The target was a ketosteroid isomerase-like protein from Bacillales.

Target sequence: MTNFETLSQYIDATNSHLFTNVQSFIHDNAVFLFQEKCYKGIQEIRDYFDNTWSLIKDEDYRIDNIQWLSILDESALCIYNYHWSGFYKGEKVSGSGKATNAFLKTDGCWKIIHEHLTPLN

Starting minibinder sequence: SEEDKRELLEEFKEEVEEMLETMENLLELYKDEEIEELIEALEEFLEFIKMVIELGADELAEEVEERMEEMFKKVIKIIVKFNR

All structures and binding outcomes described here were computed, and none was measured.

The first candidate carried the binder mutations Glu18→Gln + Val80→Tyr. Glu18, in helix 1, had formed a salt bridge with target Lys89, while Val80, in helix 3, had rested against target Trp84 and Val93 and made a backbone hydrogen bond to Asn121. The candidate ranked far lower than the starting design, which remained the running best. The model could not place it confidently, so a lost charge pair and crowding by tyrosine were only possible explanations.

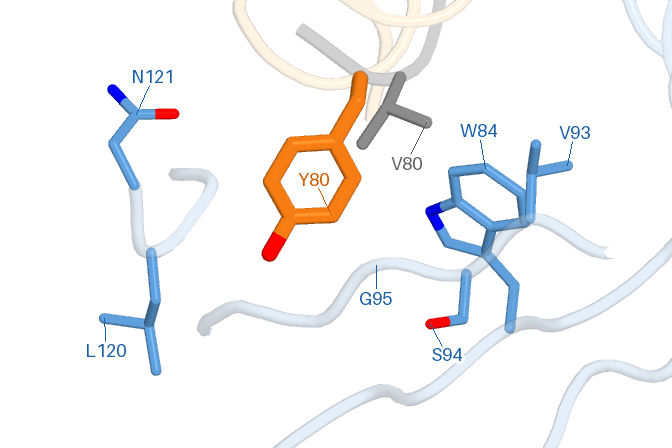
Val80→Tyr near target Trp84, Val93 and Asn121, with the old side chain in gray, the new one in orange and target residues in blue. Each close-up shows one of several predicted models, with close polar atoms joined by dashes; the text counts only contacts that most of the models share.

Leu29→Lys + Asn83→His changed a helix 1 leucine that lay against target Lys37, and an asparagine in the C-terminal loop that touched target Trp84 and hydrogen-bonded to Glu59. This pair came out ahead in the prediction and became the running best. Lys29 made a backbone hydrogen bond to target Lys37 and a hydrogen bond to Tyr39. His83 kept the asparagine's partners and also met target Thr52 and Ile56. Elsewhere, binder Ile79 reached target Leu55, and binder Arg84 gained hydrogen bonds to target Tyr48 and Thr52. The histidine ring plausibly added packing while staying polar, though neither mutation was tested alone.

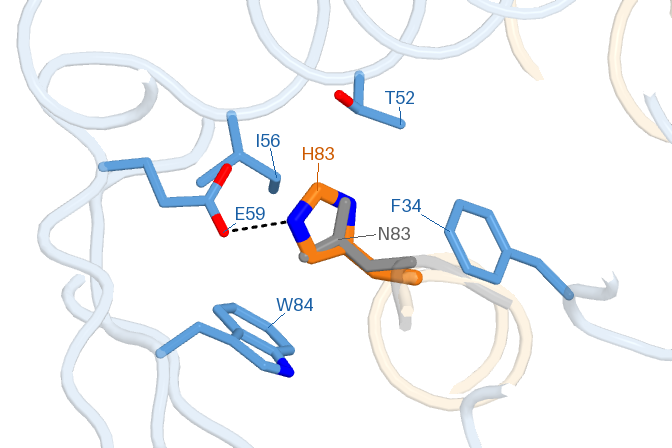
Asn83→His among target Thr52, Ile56, Glu59 and Trp84.

Val80→Asp put a carboxylate where valine had touched target Trp84 and Val93. By the model, this candidate was far less likely to bind than the running best. No reliable complex emerged, probably because a charge is costly to bury against nonpolar side chains.

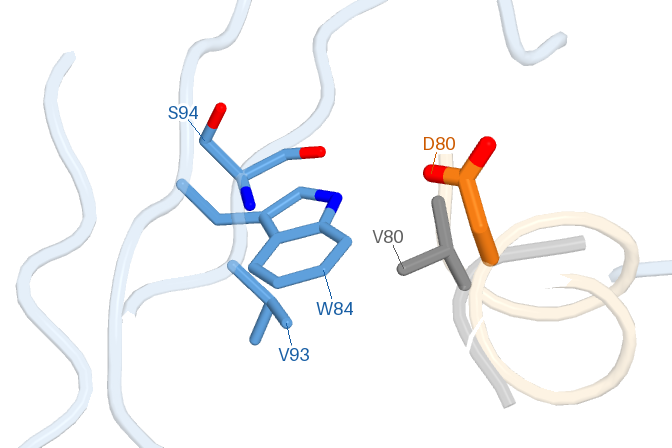
Val80→Asp, laid onto the earlier design's pose, beside target Trp84, Val93 and Ser94.

Next came Phe82→Trp + His83→Arg. Phe82, at the end of helix 3, had only grazed target Gln35, whereas His83 had nestled among target Thr52, Ile56 and Trp84 and bonded to Glu59. The pair was expected to reduce affinity sharply. Trp82 settled against target Gln35 and Arg83 formed a salt bridge with target Glu59, but position 83 no longer met Ile56. Despite some gains elsewhere, binder Ile76, Val80 and Arg84 lost their contacts with target Glu91, Val93 and Tyr48, respectively. The larger side chains may have shifted the end of the helix.

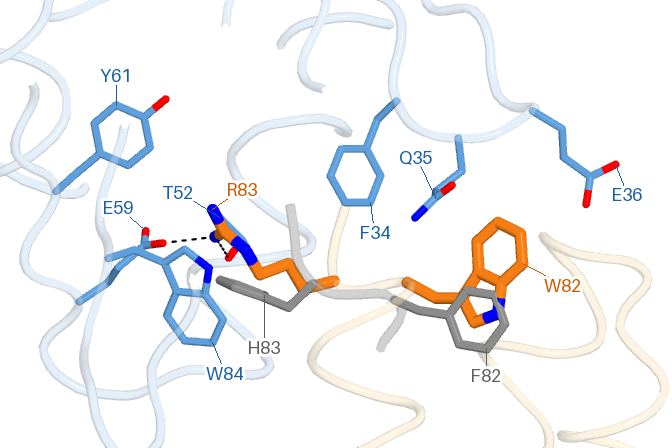
Phe82→Trp + His83→Arg with target Gln35, Thr52, Glu59 and Trp84.

Arg84→Asn shortened the binder's terminal residue. The arginine had lain against target Glu59, Tyr61 and Trp84, with a salt bridge to Glu59, hydrogen bonds to Tyr48 and Thr52, and a backbone hydrogen bond to Tyr82. The candidate fell far behind in the prediction. Asparagine instead touched target Phe34 and Leu117 and made a backbone hydrogen bond to Tyr48, suggesting that the original site needed arginine's reach and positive charge.

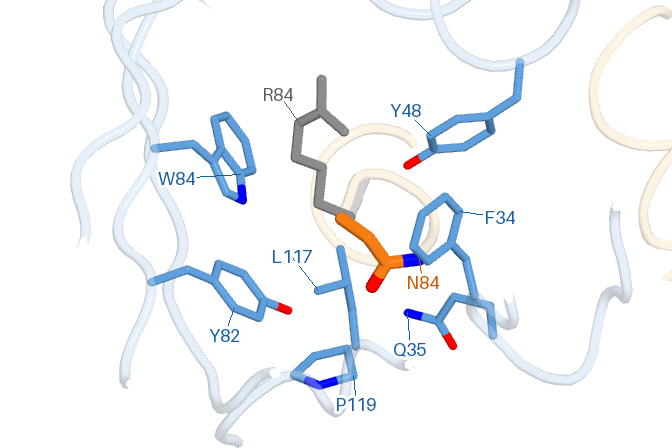
Arg84→Asn with target Phe34, Tyr48, Trp84 and Leu117.

Glu18→Asp trimmed a methylene from the binder residue paired with target Lys89. The ranking was essentially unchanged, and the running best kept its glutamate. Aspartate preserved the salt bridge, presumably because the flexible lysine could follow a shorter partner.

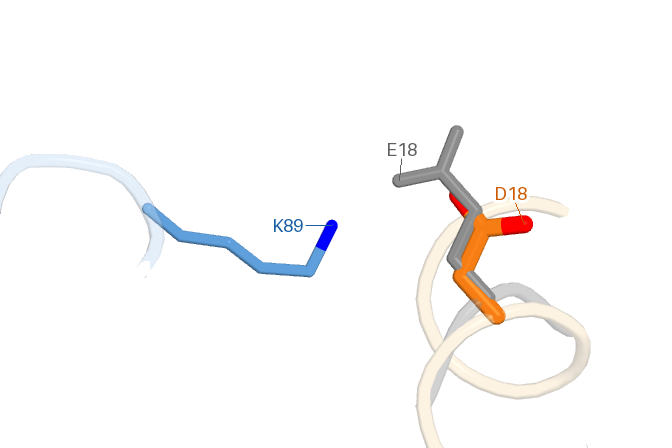
Glu18→Asp opposite target Lys89.

The following candidate combined Tyr30→Ala + Phe72→Lys + His83→Arg + Arg84→Met. Tyr30, in a binder loop, had leaned on target Gln35 and Lys37, and Phe72, in helix 3, on target Tyr88, Lys89 and Glu91. His83 and Arg84 had both engaged target Glu59 and Trp84. It ranked lower than the running best. Ala30 and Lys72 made no lasting contact, Met84 moved toward target Phe34, Leu117 and Pro119, and Arg83 took up the salt bridge to target Glu59 and the packing against Tyr61. Arg83 may thus have partly stood in for the missing Arg84.

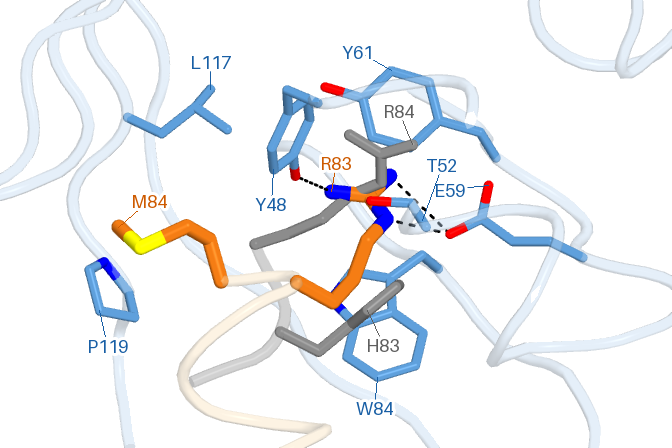
His83→Arg + Arg84→Met among target Glu59, Tyr61, Trp84, Leu117 and Pro119.

Glu18→Gln + Ile79→Thr altered the partner of target Lys89 and a helix 3 isoleucine that touched target Leu55 and Tyr88. The model judged this candidate much less likely to bind. Gln18 held Lys89 by a hydrogen bond in place of the salt bridge, and Thr79 kept Tyr88 but lost Leu55. Weaker charge attraction, reduced hydrophobic cover or both could have been responsible.

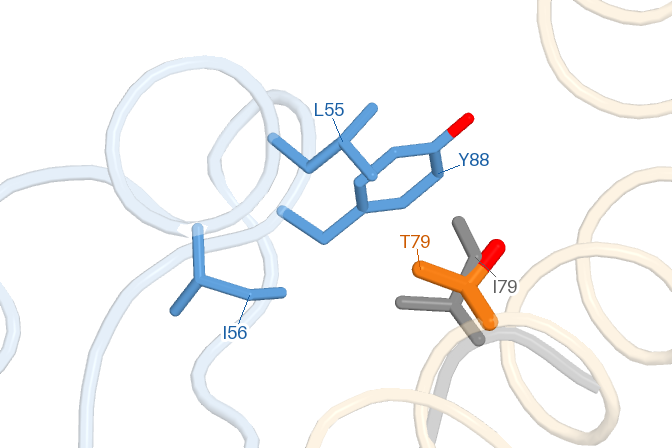
Ile79→Thr beside target Leu55, Ile56 and Tyr88.

His83→Phe exchanged the ring that sat against target Thr52, Ile56 and Trp84 and hydrogen-bonded to Glu59. The candidate came out about level in the prediction, so histidine stayed. Phenylalanine gave up the hydrogen bond but touched all those target residues as well as Leu55. Broader packing apparently made up for the lost polar contact.

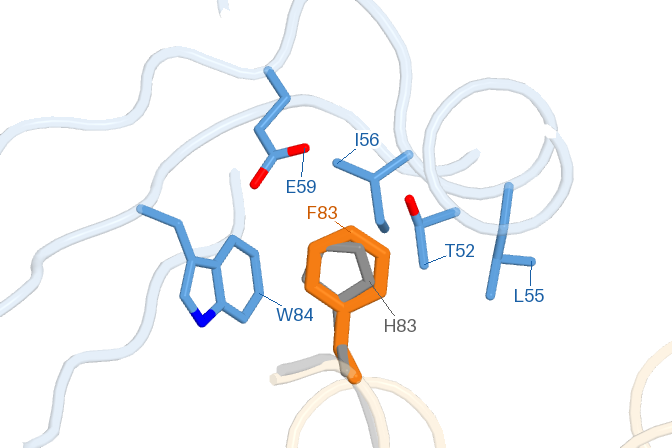
His83→Phe among target Thr52, Leu55, Ile56, Glu59 and Trp84.

Glu15→Asp + Phe72→Leu + Ile76→Leu + Arg84→Trp followed. Glu15, in helix 1, had no stable partner. In helix 3, Phe72 had touched target Tyr88, Lys89 and Glu91, and Ile76 had touched Glu91, while the terminal Arg84 had paired with target Glu59. A large reduction in affinity was expected. Asp15 formed a salt bridge with target Lys89, both leucines met target Tyr88 and Glu91, and the new tryptophan packed widely, including against target Tyr48, Phe49 and Tyr61. However, the Glu59 salt bridge disappeared and binder Val80 lost target Val93. Given the Arg84→Asn result, removing arginine was the likeliest cause.

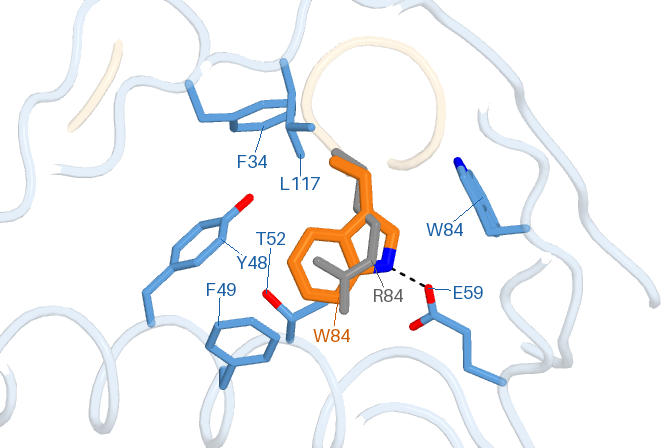
Binder Arg84→Trp among target Tyr48, Phe49, Glu59 and Trp84.

In Thr22→Phe + Ile79→Val + Phe82→Lys + Arg84→Val, the replaced helix 1 threonine had only brushed target Leu55 and Tyr88, as Phe82 had target Gln35. Ile79 had sat against target Leu55 and Tyr88, and Arg84 had held the polar network around target Glu59. The candidate ranked far lower. Its placement was uncertain, so contacts could not explain the result, although losing Arg84 probably contributed.

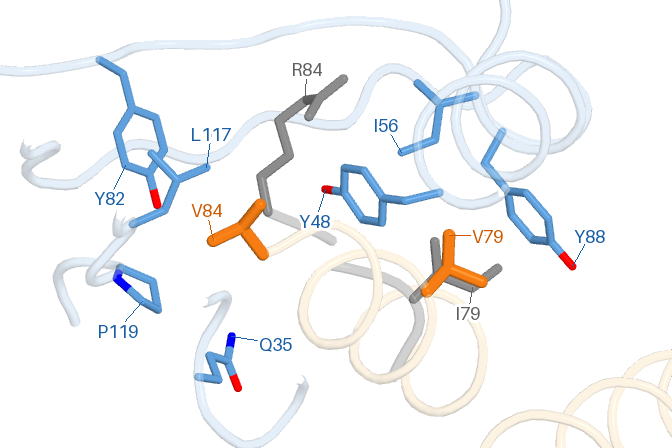
Ile79→Val + Arg84→Val with target Tyr48, Ile56, Tyr82 and Tyr88.

Lys29→Glu + Ile79→Phe + Val80→Gln + Arg84→Phe reversed the charge of the residue bonded to target Lys37 and Tyr39. It also replaced the aliphatic pair covering target Leu55, Tyr88, Trp84 and Val93, and the arginine paired with target Glu59. Binding was far less likely by the model, which found no dependable arrangement of the chains. Polar and hydrophobic contacts may both have suffered, but their shares could not be separated.

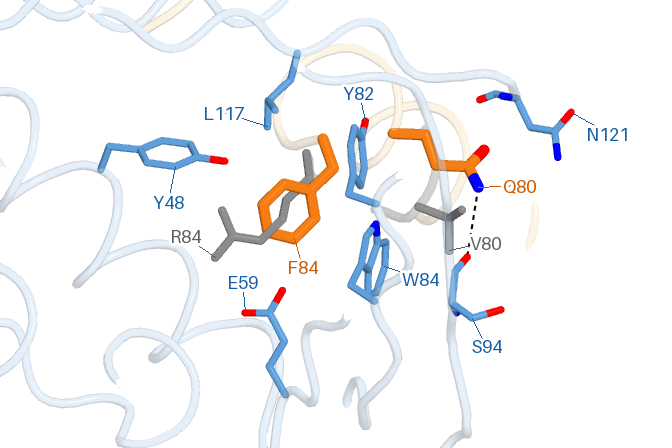
Val80→Gln + Arg84→Phe with target Tyr48, Glu59, Trp84 and Ser94.

Another candidate introduced Glu18→Tyr + Val75→Trp + Val80→Trp + His83→Tyr. Glu18 had paired with target Lys89, Val75 in helix 3 had touched target Tyr88, and Val80 and His83 had both rested on target Trp84. It came out far behind in the prediction, without a trustworthy docked structure. The sites occupied by the valines may have had too little room for tryptophan, and the charge at position 18 was also gone.

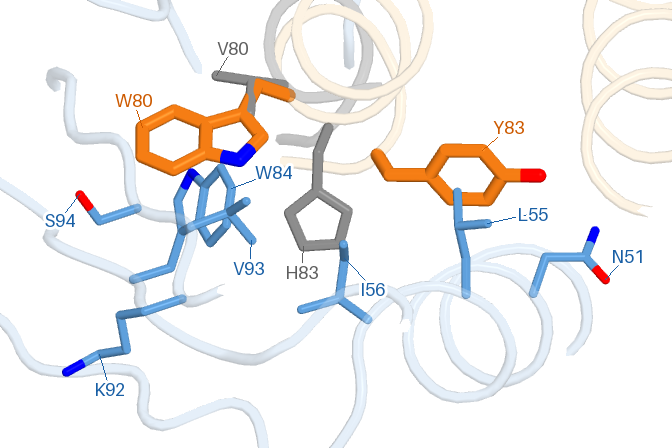
Val80→Trp + His83→Tyr, laid onto the earlier design's pose, near target Leu55, Ile56, Trp84 and Val93.

Met19→Leu + Ile79→Lys changed a helix 1 methionine that skimmed target Tyr88 and the isoleucine lying against target Leu55 and Tyr88. These mutations were expected to reduce affinity greatly, and the binder's position was left unresolved. A lysine charge on that hydrophobic patch seemed a likelier cause than the conservative change at position 19, though neither was isolated.

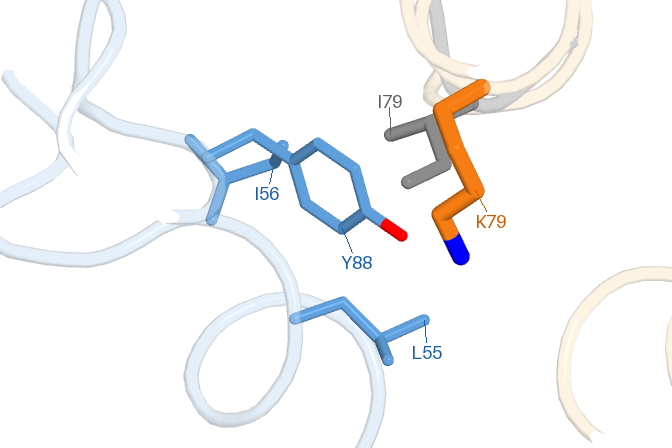
Ile79→Lys beside target Leu55, Ile56 and Tyr88.

Phe72→Leu was then tried alone, at the helix 3 position touching target Tyr88, Lys89 and Glu91. It ranked higher and became the running best. Leucine kept the same partners, while binder Met19, Thr22 and Ile76 gained contacts with target Lys89, Leu55 and Val93, respectively. Binder Arg84 lost its hydrogen bond to target Tyr48. The smaller side chain may have let helices 1 and 3 settle closer to the target. Any such benefit had been hidden in the earlier combination containing Arg84→Trp.

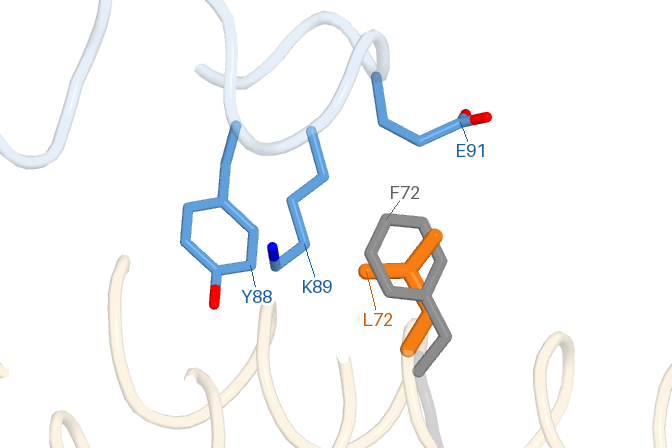
Phe72→Leu against target Tyr88, Lys89 and Glu91.

Glu18→Gly removed the side chain that formed a salt bridge with target Lys89. The prediction put this candidate far behind the new running best. Gly18 made no persistent contact, and binder Thr22 lost target Leu55. The missing charge pair probably mattered, and glycine may also have loosened helix 1.

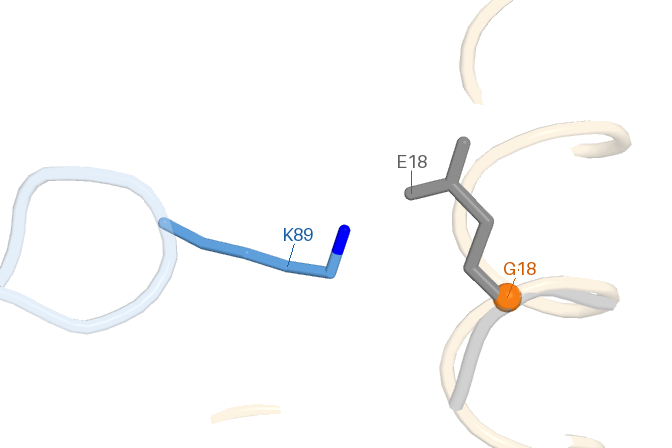
Glu18→Gly opposite target Lys89.

Glu18→Asp returned, now alongside Leu72, again shortening the partner of target Lys89. By the model, it was about as likely to bind as the running best, and it was not carried forward. Aspartate lay against Lys89 and kept the salt bridge, supporting the inference that charge mattered more than length here.

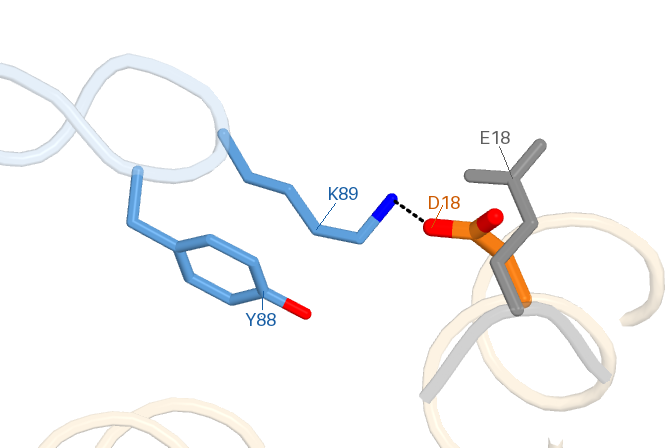
Glu18→Asp near target Tyr88 and Lys89.

The next candidate was Glu18→His + Lys29→Leu + Ile76→Leu + Val80→Tyr. Glu18 had paired with target Lys89, and Lys29 had made a backbone hydrogen bond to target Lys37. Ile76 had covered target Glu91 and Val93, and Val80 target Trp84 and Val93. It ranked far lower and could not be docked with confidence. Like the first candidate, it removed the acid at position 18 and put tyrosine at 80, making those changes the main suspects.

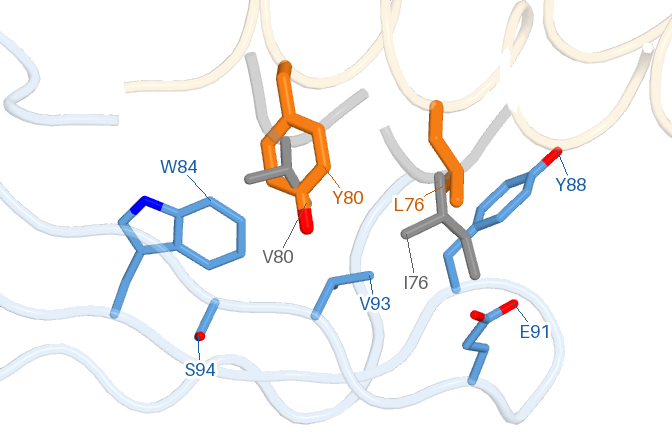
Ile76→Leu + Val80→Tyr with target Trp84, Tyr88, Glu91 and Val93.

Glu15→Asp + Ile49→Val + Glu54→Ala + Phe82→Tyr came next. Glu15 and Phe82 had made only glancing contact with target Lys89 and Gln35, respectively, while Ile49 and Glu54, in helix 2, had no regular target partner. The combination was expected to enhance affinity and became the running best. Asp15 lay against target Lys89 and formed a salt bridge, the new tyrosine still only grazed target Gln35, and the helix 2 positions gained no contacts. The salt bridge was the most visible explanation, but effects on the binder's own fold could not be excluded.

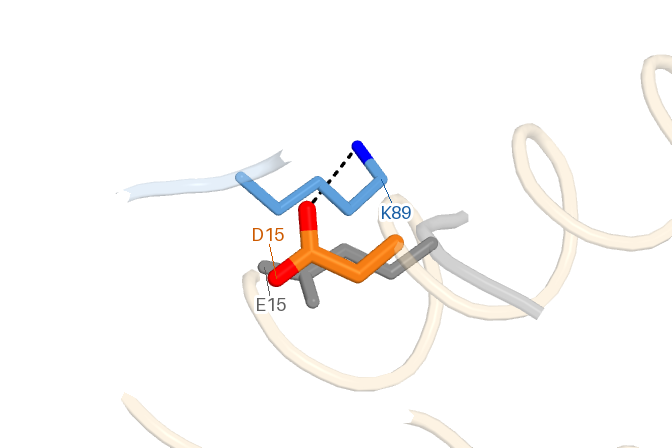
Glu15→Asp beside target Lys89.

That candidate was the best overall, ranking far higher than the starting design and having a confidently predicted interface. It carried Glu15→Asp + Leu29→Lys + Ile49→Val + Glu54→Ala + Phe72→Leu + Phe82→Tyr + Asn83→His.

Final sequence: SEEDKRELLEEFKEDVEEMLETMENLLEKYKDEEIEELIEALEEFLEFVKMVIALGADELAEEVEERMEEMLKKVIKIIVKYHR

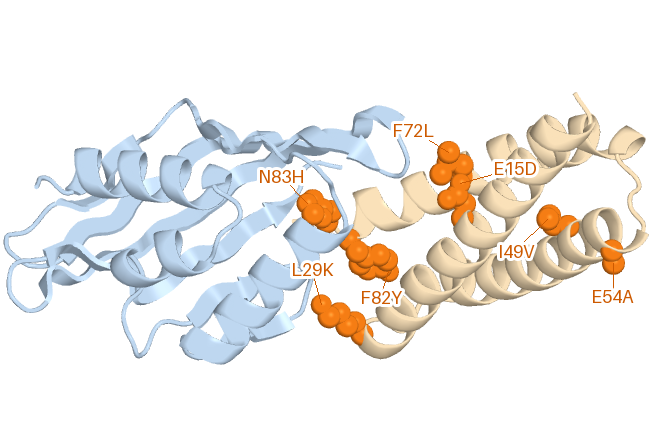
The whole final complex, with the target in pale blue, the binder in pale orange and side chains that differ from the start as orange spheres.

The predictions favored an interface carried by helix 3 and the C-terminal loop. At binder position 84 they preferred arginine, which paired with target Glu59 while lying against Tyr61 and Trp84. Every candidate that replaced it fell behind, even with extensive new packing, although only asparagine was tested alone. Position 83 suited a modest ring, histidine or phenylalanine, against target Thr52, Ile56 and Trp84.

Along helix 3, the favored design presented aliphatic Leu72, Val75, Ile76, Ile79 and Val80 to the target surface around Leu55, Trp84, Tyr88 and Val93, with leucine preferred over phenylalanine at 72. Candidates that introduced charged, polar or bulky aromatic residues into this strip all ranked lower, mostly in combinations, so the predictions argued against such changes, especially at 79 and 80.

On helix 1, the model favored an acid facing target Lys89: glutamate or aspartate at position 18, probably helped by aspartate at 15, and not glycine at 18. Binder Lys29, Tyr30 and Lys81 added contacts with target Gln35 and Lys37, though their individual value was never isolated.